# Side-chain replacements in an antibody Fv against 3-dehydroquinate dehydratase

The target was 3-dehydroquinate dehydratase: MCILILRGPQADPAPLAPMQLPECAGRALRTLACADVDSLIAELHAAGGDAEVELVLLDSGDLPLSERSCALALRAAVDALPTPYIELHTDSDQELEPWLHAQHAPLAVVITPHDALRAYAMSLGIAARCLPSMHAPLRVAA

The starting Fv, numbered sequentially along each chain, was: VH: QVQLVQSGAEVKKPGASVKVSCKASGYDSKYSDIHWVRQAPGQRPEWMGWIFFLNGGTKYSQKFQDRVNLTRDTSASTVFMELINLRFEDTAIYYCIRLYFEAPWGQGTLVTVSS VL: EIVLTQSPLSLPVTLGQPASISCRSSQDLQRFGVPAMLNWFQQRPGQSPRRLIYKASNRDSGVPDRFSGSGSGTDFTLRISRVEAEDIGVYYCMQDLQYPPTFGQGTRLEIK

The two are predicted to dock like this:
Amino acid sequence: MCILILRGPQADPAPLAPMQLPECAGRALRTLACADVDSLIAELHAAGGDAEVELVLLDSGDLPLSERSCALALRAAVDALPTPYIELHTDSDQELEPWLHAQHAPLAVVITPHDALRAYAMSLGIAARCLPSMHAPLRVAA
Amino acid sequence: QVQLVQSGAEVKKPGASVKVSCKASGYDSKYSDIHWVRQAPGQRPEWMGWIFFLNGGTKYSQKFQDRVNLTRDTSASTVFMELINLRFEDTAIYYCIRLYFEAPWGQGTLVTVSS
Amino acid sequence: EIVLTQSPLSLPVTLGQPASISCRSSQDLQRFGVPAMLNWFQQRPGQSPRRLIYKASNRDSGVPDRFSGSGSGTDFTLRISRVEAEDIGVYYCMQDLQYPPTFGQGTRLEIK
């Protein structure tokens, strides 16, 4: 079970050394830095059916959302996501809602100008409070 | 709006292969993720795999992974499903689909495997 | 993989009367903060399947409001408030929570 961090091609490359998450319900962090928006959309679809992924942190950065086909494709990927996601913005003001009008709303939108570590800490704190504990799998029938 | 148009019906012998095409059209066709599903007579639909059109990324059903190959031709806005080593039980209608949002299905391609 | 079990498999109904179809999942289809990833499809005779309901209860564009979906977790229901002649066909539930997406056995709706 993991939290998947997807970083867009224009997302702040701030040093995100392995973050300690003692209270994120025991979930590993997995980060994918996407080379372009096409890869970001593809990784959202791949994550959409991955049983190990419980939540997506979407650090989108600037994306070419003025291109209608791109905005529609990203909306489709977000709306197909079977997990909650958190939208992060540090060096970009490009919130996704005005471009996408996605039906799948983010669990949170975290905006911390020029402070990527704070954005990730806040987002992981929200995830830890919202996701079930990973202490042990339940094996008892009803 | 995405429209999915498939190639015509095929008759094949056991051991042969078949390649079904699916042309996506509409203003977002280059960003299409295309799933392939088959439906044998009187049976439920069965998912075979998907391909993301723009980068060619794929995922396959474990049942089909050794026999199915999904490819695309970006210049023709077309994806292809190839199924090799055909058996009689591969007789089915093969659909390309986009499983989320509008969920359009292609018209289907009947593949008949007979000796 | 996730197994979906429909009941009944055959459903004769009188025109104008309600119909209900159940779908049970082998595991929970709903993750925290997201609607259950359960869809309903209609396949009329000789046609491709058409999606009616997505995310358990959302009607697709152009689907008549006599169709409704409900349920959560592992138990889901498709309801037709008043059956019309054009509703004849086979109805499938489908999950897209995780790969591979899977379908139920189908429920054949017939007019008495």

All structures and binding effects described here were computed, and only experiment could confirm them.

## 1. VL p.Tyr99Arg

Computed binding went up with VL p.Tyr99Arg, which became the running best. In CDR-L3, the tyrosine had hydrogen-bonded to the backbone of target His45; arginine bonded to that of Ala46 instead, keeping the packing and main-chain hydrogen bond with target Gly49. A flexible, cationic donor may have suited these backbone carbonyls better. Elsewhere, VH Tyr31 gained a hydrogen bond to target Asp38, while VH Tyr27 left target Leu72.

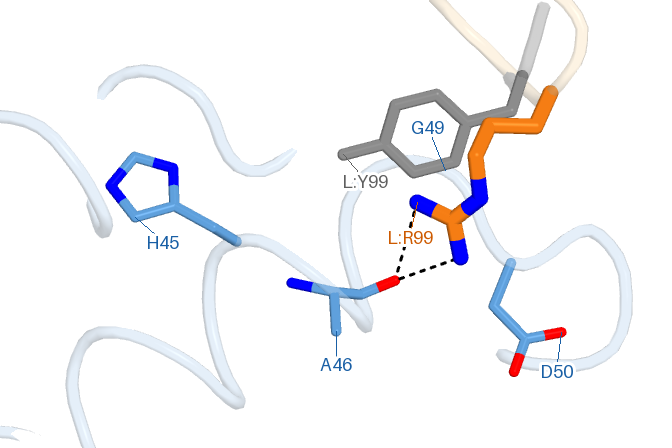
VL p.Tyr99Arg near target His45, Ala46 and Gly49, with the old side chain gray, the new one orange and target residues blue. Here and below, any dashes link polar atoms that lie close in one sampled model; some don't hold up in repeat predictions, and the text doesn't count them.

## 2. VL p.Met37Leu + p.Tyr54Phe

Predicted affinity decreased sharply with VL p.Met37Leu + p.Tyr54Phe. Met37, in CDR-L1, had rested on target Pro82, and framework Tyr54 had grazed target Gln103. The mutant could not be placed reliably on the target, so the effects of branching one side chain and removing the other's hydroxyl remained inseparable.

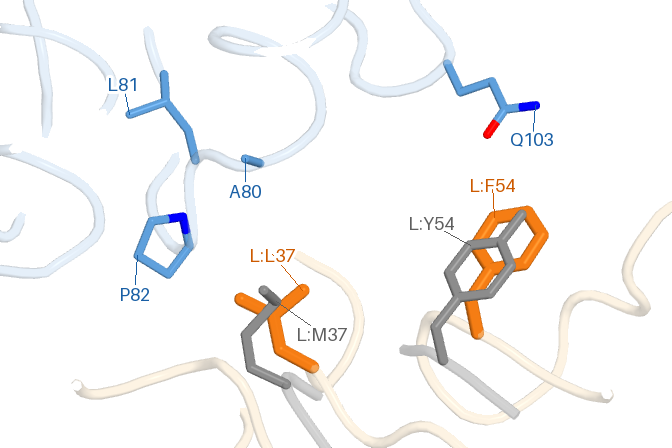
VL p.Met37Leu + p.Tyr54Phe beside target Pro82 and Gln103.

## 3. VL p.Phe32Leu

VL p.Phe32Leu was predicted to impair binding severely. The CDR-L1 phenylalanine had lain against target Leu107 and Cys130, and with leucine no dependable binding mode emerged. A smaller hydrophobic group was apparently insufficient in this background.

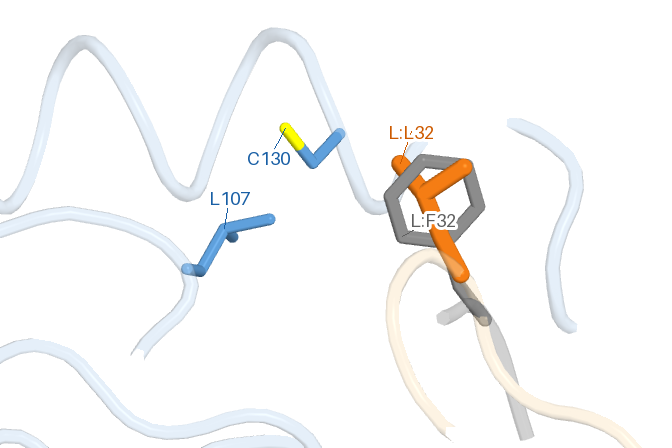
VL p.Phe32Leu with target Leu107 and Cys130.

## 4. VL p.Gln98Leu + p.Arg99Lys

Computed binding was essentially unchanged by VL p.Gln98Leu + p.Arg99Lys, and the pair was not retained. Leucine packed on target Ala51 as glutamine had. Lysine preserved the contacts with target Gly49 and bonded to the backbone of Gly48 instead of Ala46, suggesting that either cationic donor could serve. VL Val34 gained contact with target His104, while VL Leu97 lost target Pro82.

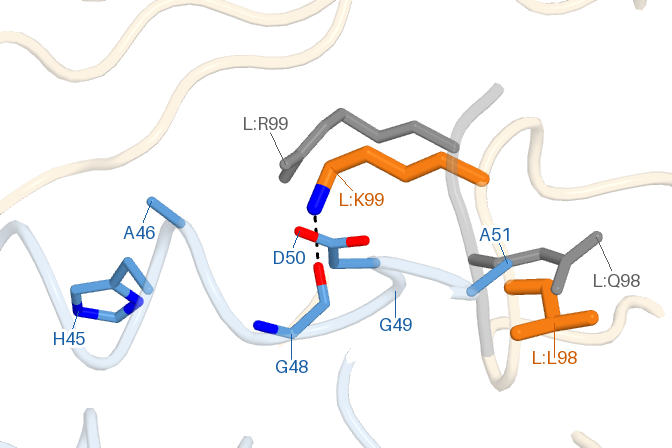
VL p.Gln98Leu + p.Arg99Lys near target Ala46, Gly48, Gly49 and Ala51.

## 5. VL p.Arg31Lys

The modelled interface deteriorated markedly with VL p.Arg31Lys. This CDR-L1 arginine had hydrogen-bonded to the backbone of target Val53, whereas lysine merely packed on target Thr83. VL Arg99 also lost its bond to target Ala46. Since the charge was conserved, the reach and geometry of the guanidinium group probably mattered.

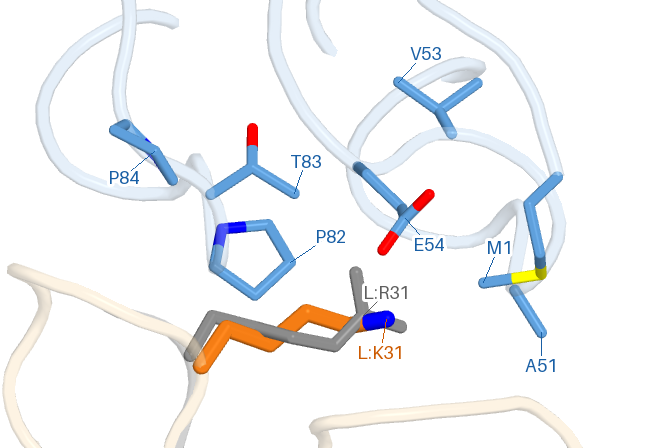
VL p.Arg31Lys beside target Val53 and Thr83.

## 6. VL p.Gln98Met + p.Arg99Trp

The mutant VL p.Gln98Met + p.Arg99Trp was far inferior by the score. Methionine kept the contact with target Ala51. Tryptophan still covered target Gly49 but lost the hydrogen bonds to Ala46 and Gly49. That loss was a plausible cause, though neither replacement was tested alone. New packing of VH Tyr27 on target Leu72 and VH Asp33 on target His45 did not compensate.

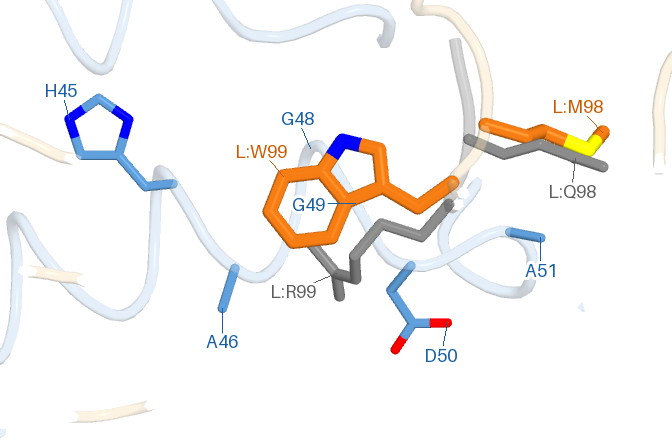
VL p.Gln98Met + p.Arg99Trp near target Ala46, Gly49 and Ala51.

## 7. VL p.Val34Leu

With VL p.Val34Leu, computed binding went down steeply. Valine, in CDR-L1, had fitted against the target loop of Pro82, Thr83 and Pro84. Leucine kept the latter two and reached target His104 but gave up Pro82, and VL Phe32 lost target Cys130. The longer side chain seemed to disturb the seating of CDR-L1.

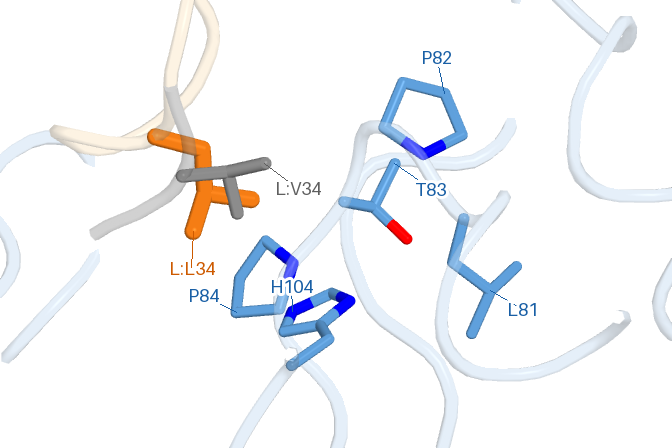
VL p.Val34Leu against target Pro82, Thr83, Pro84 and His104.

## 8. VL p.Met37Ile + p.Gln98Thr

A large decrease in predicted affinity followed VL p.Met37Ile + p.Gln98Thr. The original residues had touched target Pro82 and Ala51, respectively; with shorter, β-branched side chains, the Fv's placement became uncertain. Either could have been responsible, although mutant 2 had behaved similarly when it lacked VL Met37.

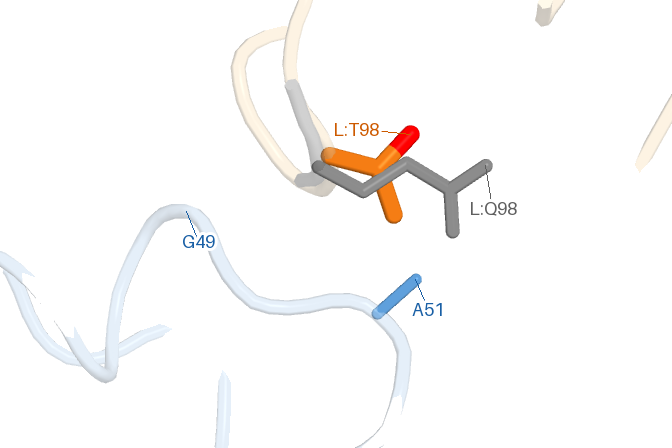
VL p.Gln98Thr with target Gly49 and Ala51.

## 9. VH p.Asp33Glu + VL p.Arg99Lys

VH p.Asp33Glu + VL p.Arg99Lys was predicted to impair binding. In CDR-H1, the longer glutamate turned a marginal contact with target His45 into packing and a hydrogen bond. However, the Fv shifted, and lysine only brushed target Gly48 and Gly49, without arginine's hydrogen bonds. VL Gly33 and Pro35 engaged target His104, and VL Met37 moved from target Pro82 to Ala80, while VL Arg31 and Gln98 lost target Val53 and Ala51. Lysine had been tolerated in mutant 4, so glutamate may have driven the shift.

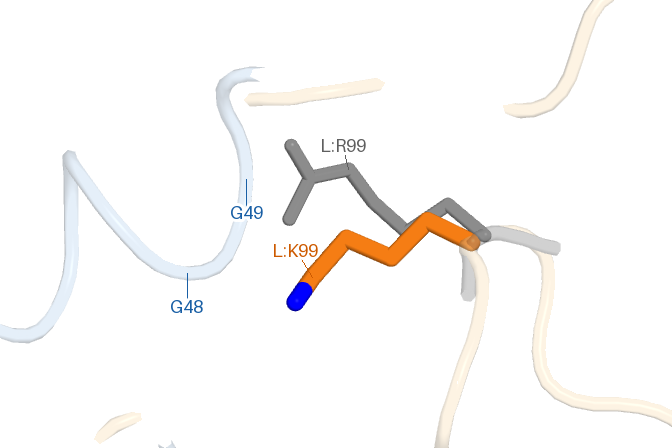
VL p.Arg99Lys near target Gly48 and Gly49, with the old binder laid onto the new pose.

## 10. VL p.Met37Tyr

The modelled interface deteriorated greatly with VL p.Met37Tyr. Exchanging the methionine on target Pro82 for a rigid ring left no credible docking arrangement. Together with mutants 2 and 8, this suggested that the position needed a slender, flexible side chain, although only here was it changed alone.

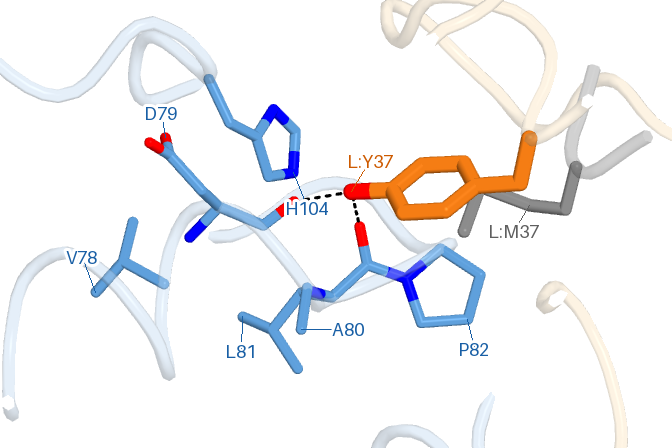
VL p.Met37Tyr beside target Ala80, Leu81 and Pro82.

## 11. VH p.Phe52Tyr

Predicted affinity held about level with VH p.Phe52Tyr, which was not kept. The CDR-H2 ring still lay on target Ala42 and His45 but no longer on Ile41. The added hydroxyl made no hydrogen bond to this helix, and so apparently offered no advantage.

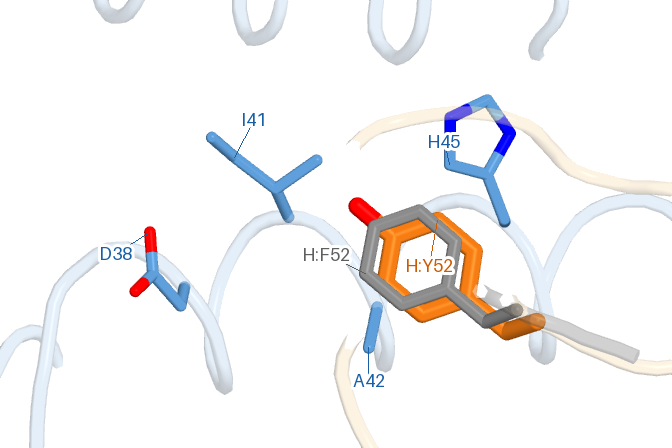
VH p.Phe52Tyr against target Ile41, Ala42 and His45.

## 12. VH p.Phe101Pro + VL p.Phe32Leu

Computed binding went up with VH p.Phe101Pro + VL p.Phe32Leu, and both replacements entered the running best. Proline, in CDR-H3, kept the contact with target Ala76, and leucine kept those with target Leu107 and Cys130. VL Arg99 added a bond to the backbone of target Gly48, while VH Tyr100 and VL Leu97 stopped packing on target His45 and Pro82, respectively.

The same leucine had been very costly in mutant 3, so proline evidently changed its effect. The contacts did not show how; a stiffer, less bulky CDR-H3 was one possibility.

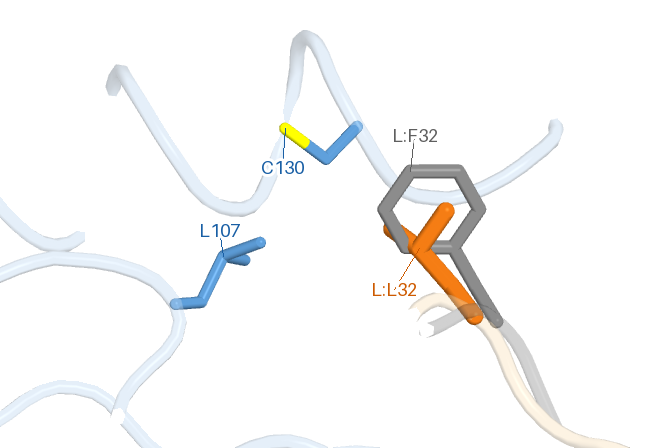
VL p.Phe32Leu with target Leu107 and Cys130.

## 13. VH p.Pro101Phe + VL p.Arg99Met

VH p.Pro101Phe + VL p.Arg99Met proved far inferior by the score, and its position on the target was unresolved. Proline had touched target Ala76, and arginine had bonded to the target backbone at Ala46, Gly48 and Gly49. Methionine had no side-chain donor to offer, but the reversion also recreated mutant 3's pairing of VH Phe101 with VL Leu32, which could have explained the result by itself.

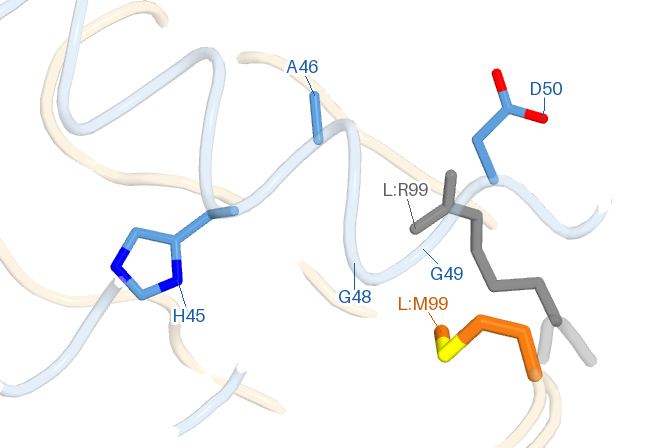
VL p.Arg99Met near target Ala46, Gly48 and Gly49.

## 14. VH p.Trp50Gln + VL p.Lys55His

The modelled interface improved with VH p.Trp50Gln + VL p.Lys55His, giving a new running best. In CDR-H2, tryptophan had packed on target His45 and Ala46, whereas glutamine made no lasting contact. In CDR-L2, histidine kept lysine's hydrogen bond to the backbone of target Asp79 and also packed against that residue.

VH Tyr27, Asp33 and Lys59 gained packing on target Ser69, His45 and Gly49, respectively. VL Gln98 lost target Ala51, and VL Arg99 lost its bonds to target Ala46 and Gly49. Removing the indole may have let VH settle closer, but the credit could not be divided between the replacements.

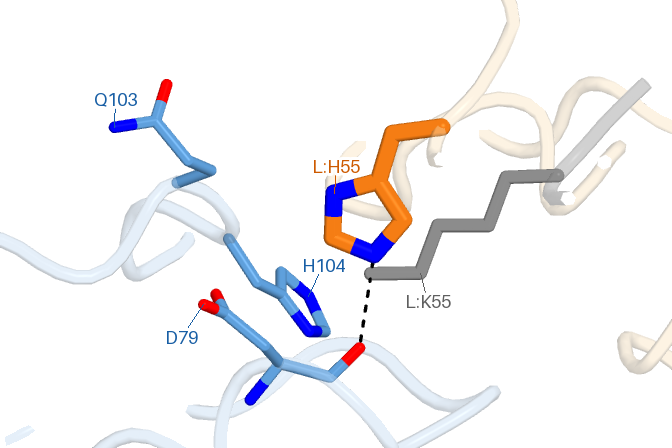
VL p.Lys55His beside target Asp79, Gln103 and His104.

## 15. VL p.Leu32Ile + p.Arg99Tyr

VL p.Leu32Ile + p.Arg99Tyr left computed binding about the same and was not adopted. Leucine had packed on target Cys130, while isoleucine only skimmed it, Pro84 and Leu107. Tyrosine packed on target Gly49, which arginine by then scarcely reached. VH Lys59 gained a bond to the Gly49 backbone, and VL His55 met target Gln103. Arginine's early advantage may have faded as the interface rearranged.

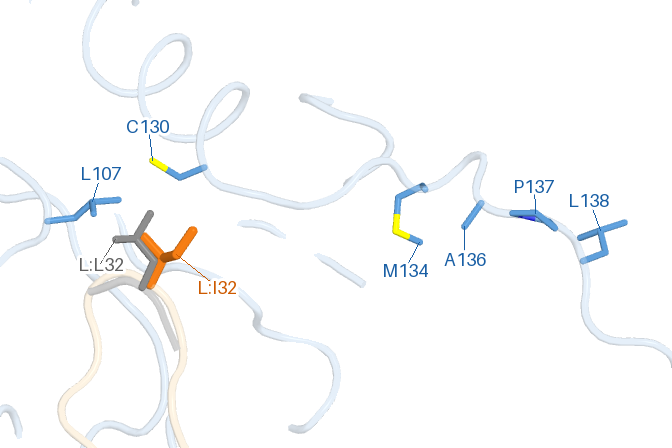
VL p.Leu32Ile near target Leu107 and Cys130.

## The final design and what the target favored

Mutant 14 was the best overall, with predicted affinity far above the starting design's and a confidently modelled interface. It carried VH p.Trp50Gln + p.Phe101Pro and VL p.Phe32Leu + p.Lys55His + p.Tyr99Arg.

Its sequence was: VH: QVQLVQSGAEVKKPGASVKVSCKASGYDSKYSDIHWVRQAPGQRPEWMGQIFFLNGGTKYSQKFQDRVNLTRDTSASTVFMELINLRFEDTAIYYCIRLYPEAPWGQGTLVTVSS VL: EIVLTQSPLSLPVTLGQPASISCRSSQDLQRLGVPAMLNWFQQRPGQSPRRLIYHASNRDSGVPDRFSGSGSGTDFTLRISRVEAEDIGVYYCMQDLQRPPTFGQGTRLEIK

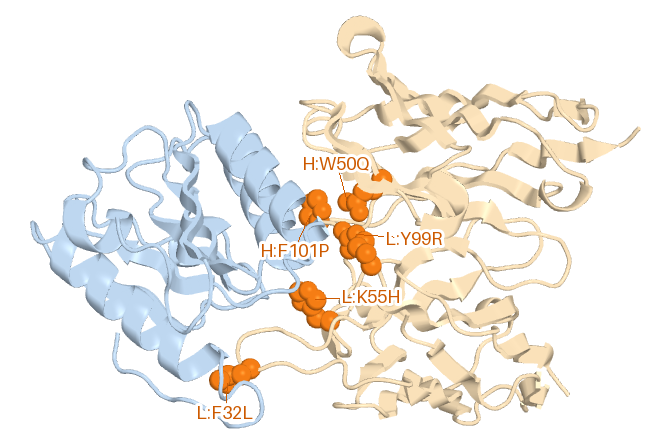
The final complex, with the target pale blue, the binder pale orange and side chains differing from the start as orange spheres.

On the target's helices, the predictions favored aromatic packing flanked by polar bonds. VH Phe52 covered target Ala42 and His45, VH Tyr31 covered Ile41 and Ala73, and VH Tyr100 lay along Ala76, Asp79 and Ala80. Target Asp38 paired with VH Lys30 and Tyr31, target His45 with the short VH Asp33, and target Asp79 with VL His55. Glutamine at VH 50, introduced alongside that histidine, was preferred to tryptophan.

On the target's loops, the predictions favored closely sized hydrophobic groups: VL Val34 on Pro82 to Pro84, VL Met37 near Ala80 and Pro82, and VL Leu32 on Cys130, provided VH 101 was proline. Arginine was favored at VL 31 and 99 while they bonded to the target backbone, though neither did so in the final model. The changes to avoid, by these calculations, were lengthening VL Val34, replacing VL Met37 with a ring and probably with a branched side chain, substituting lysine for VL Arg31, and combining VL Leu32 with VH Phe101.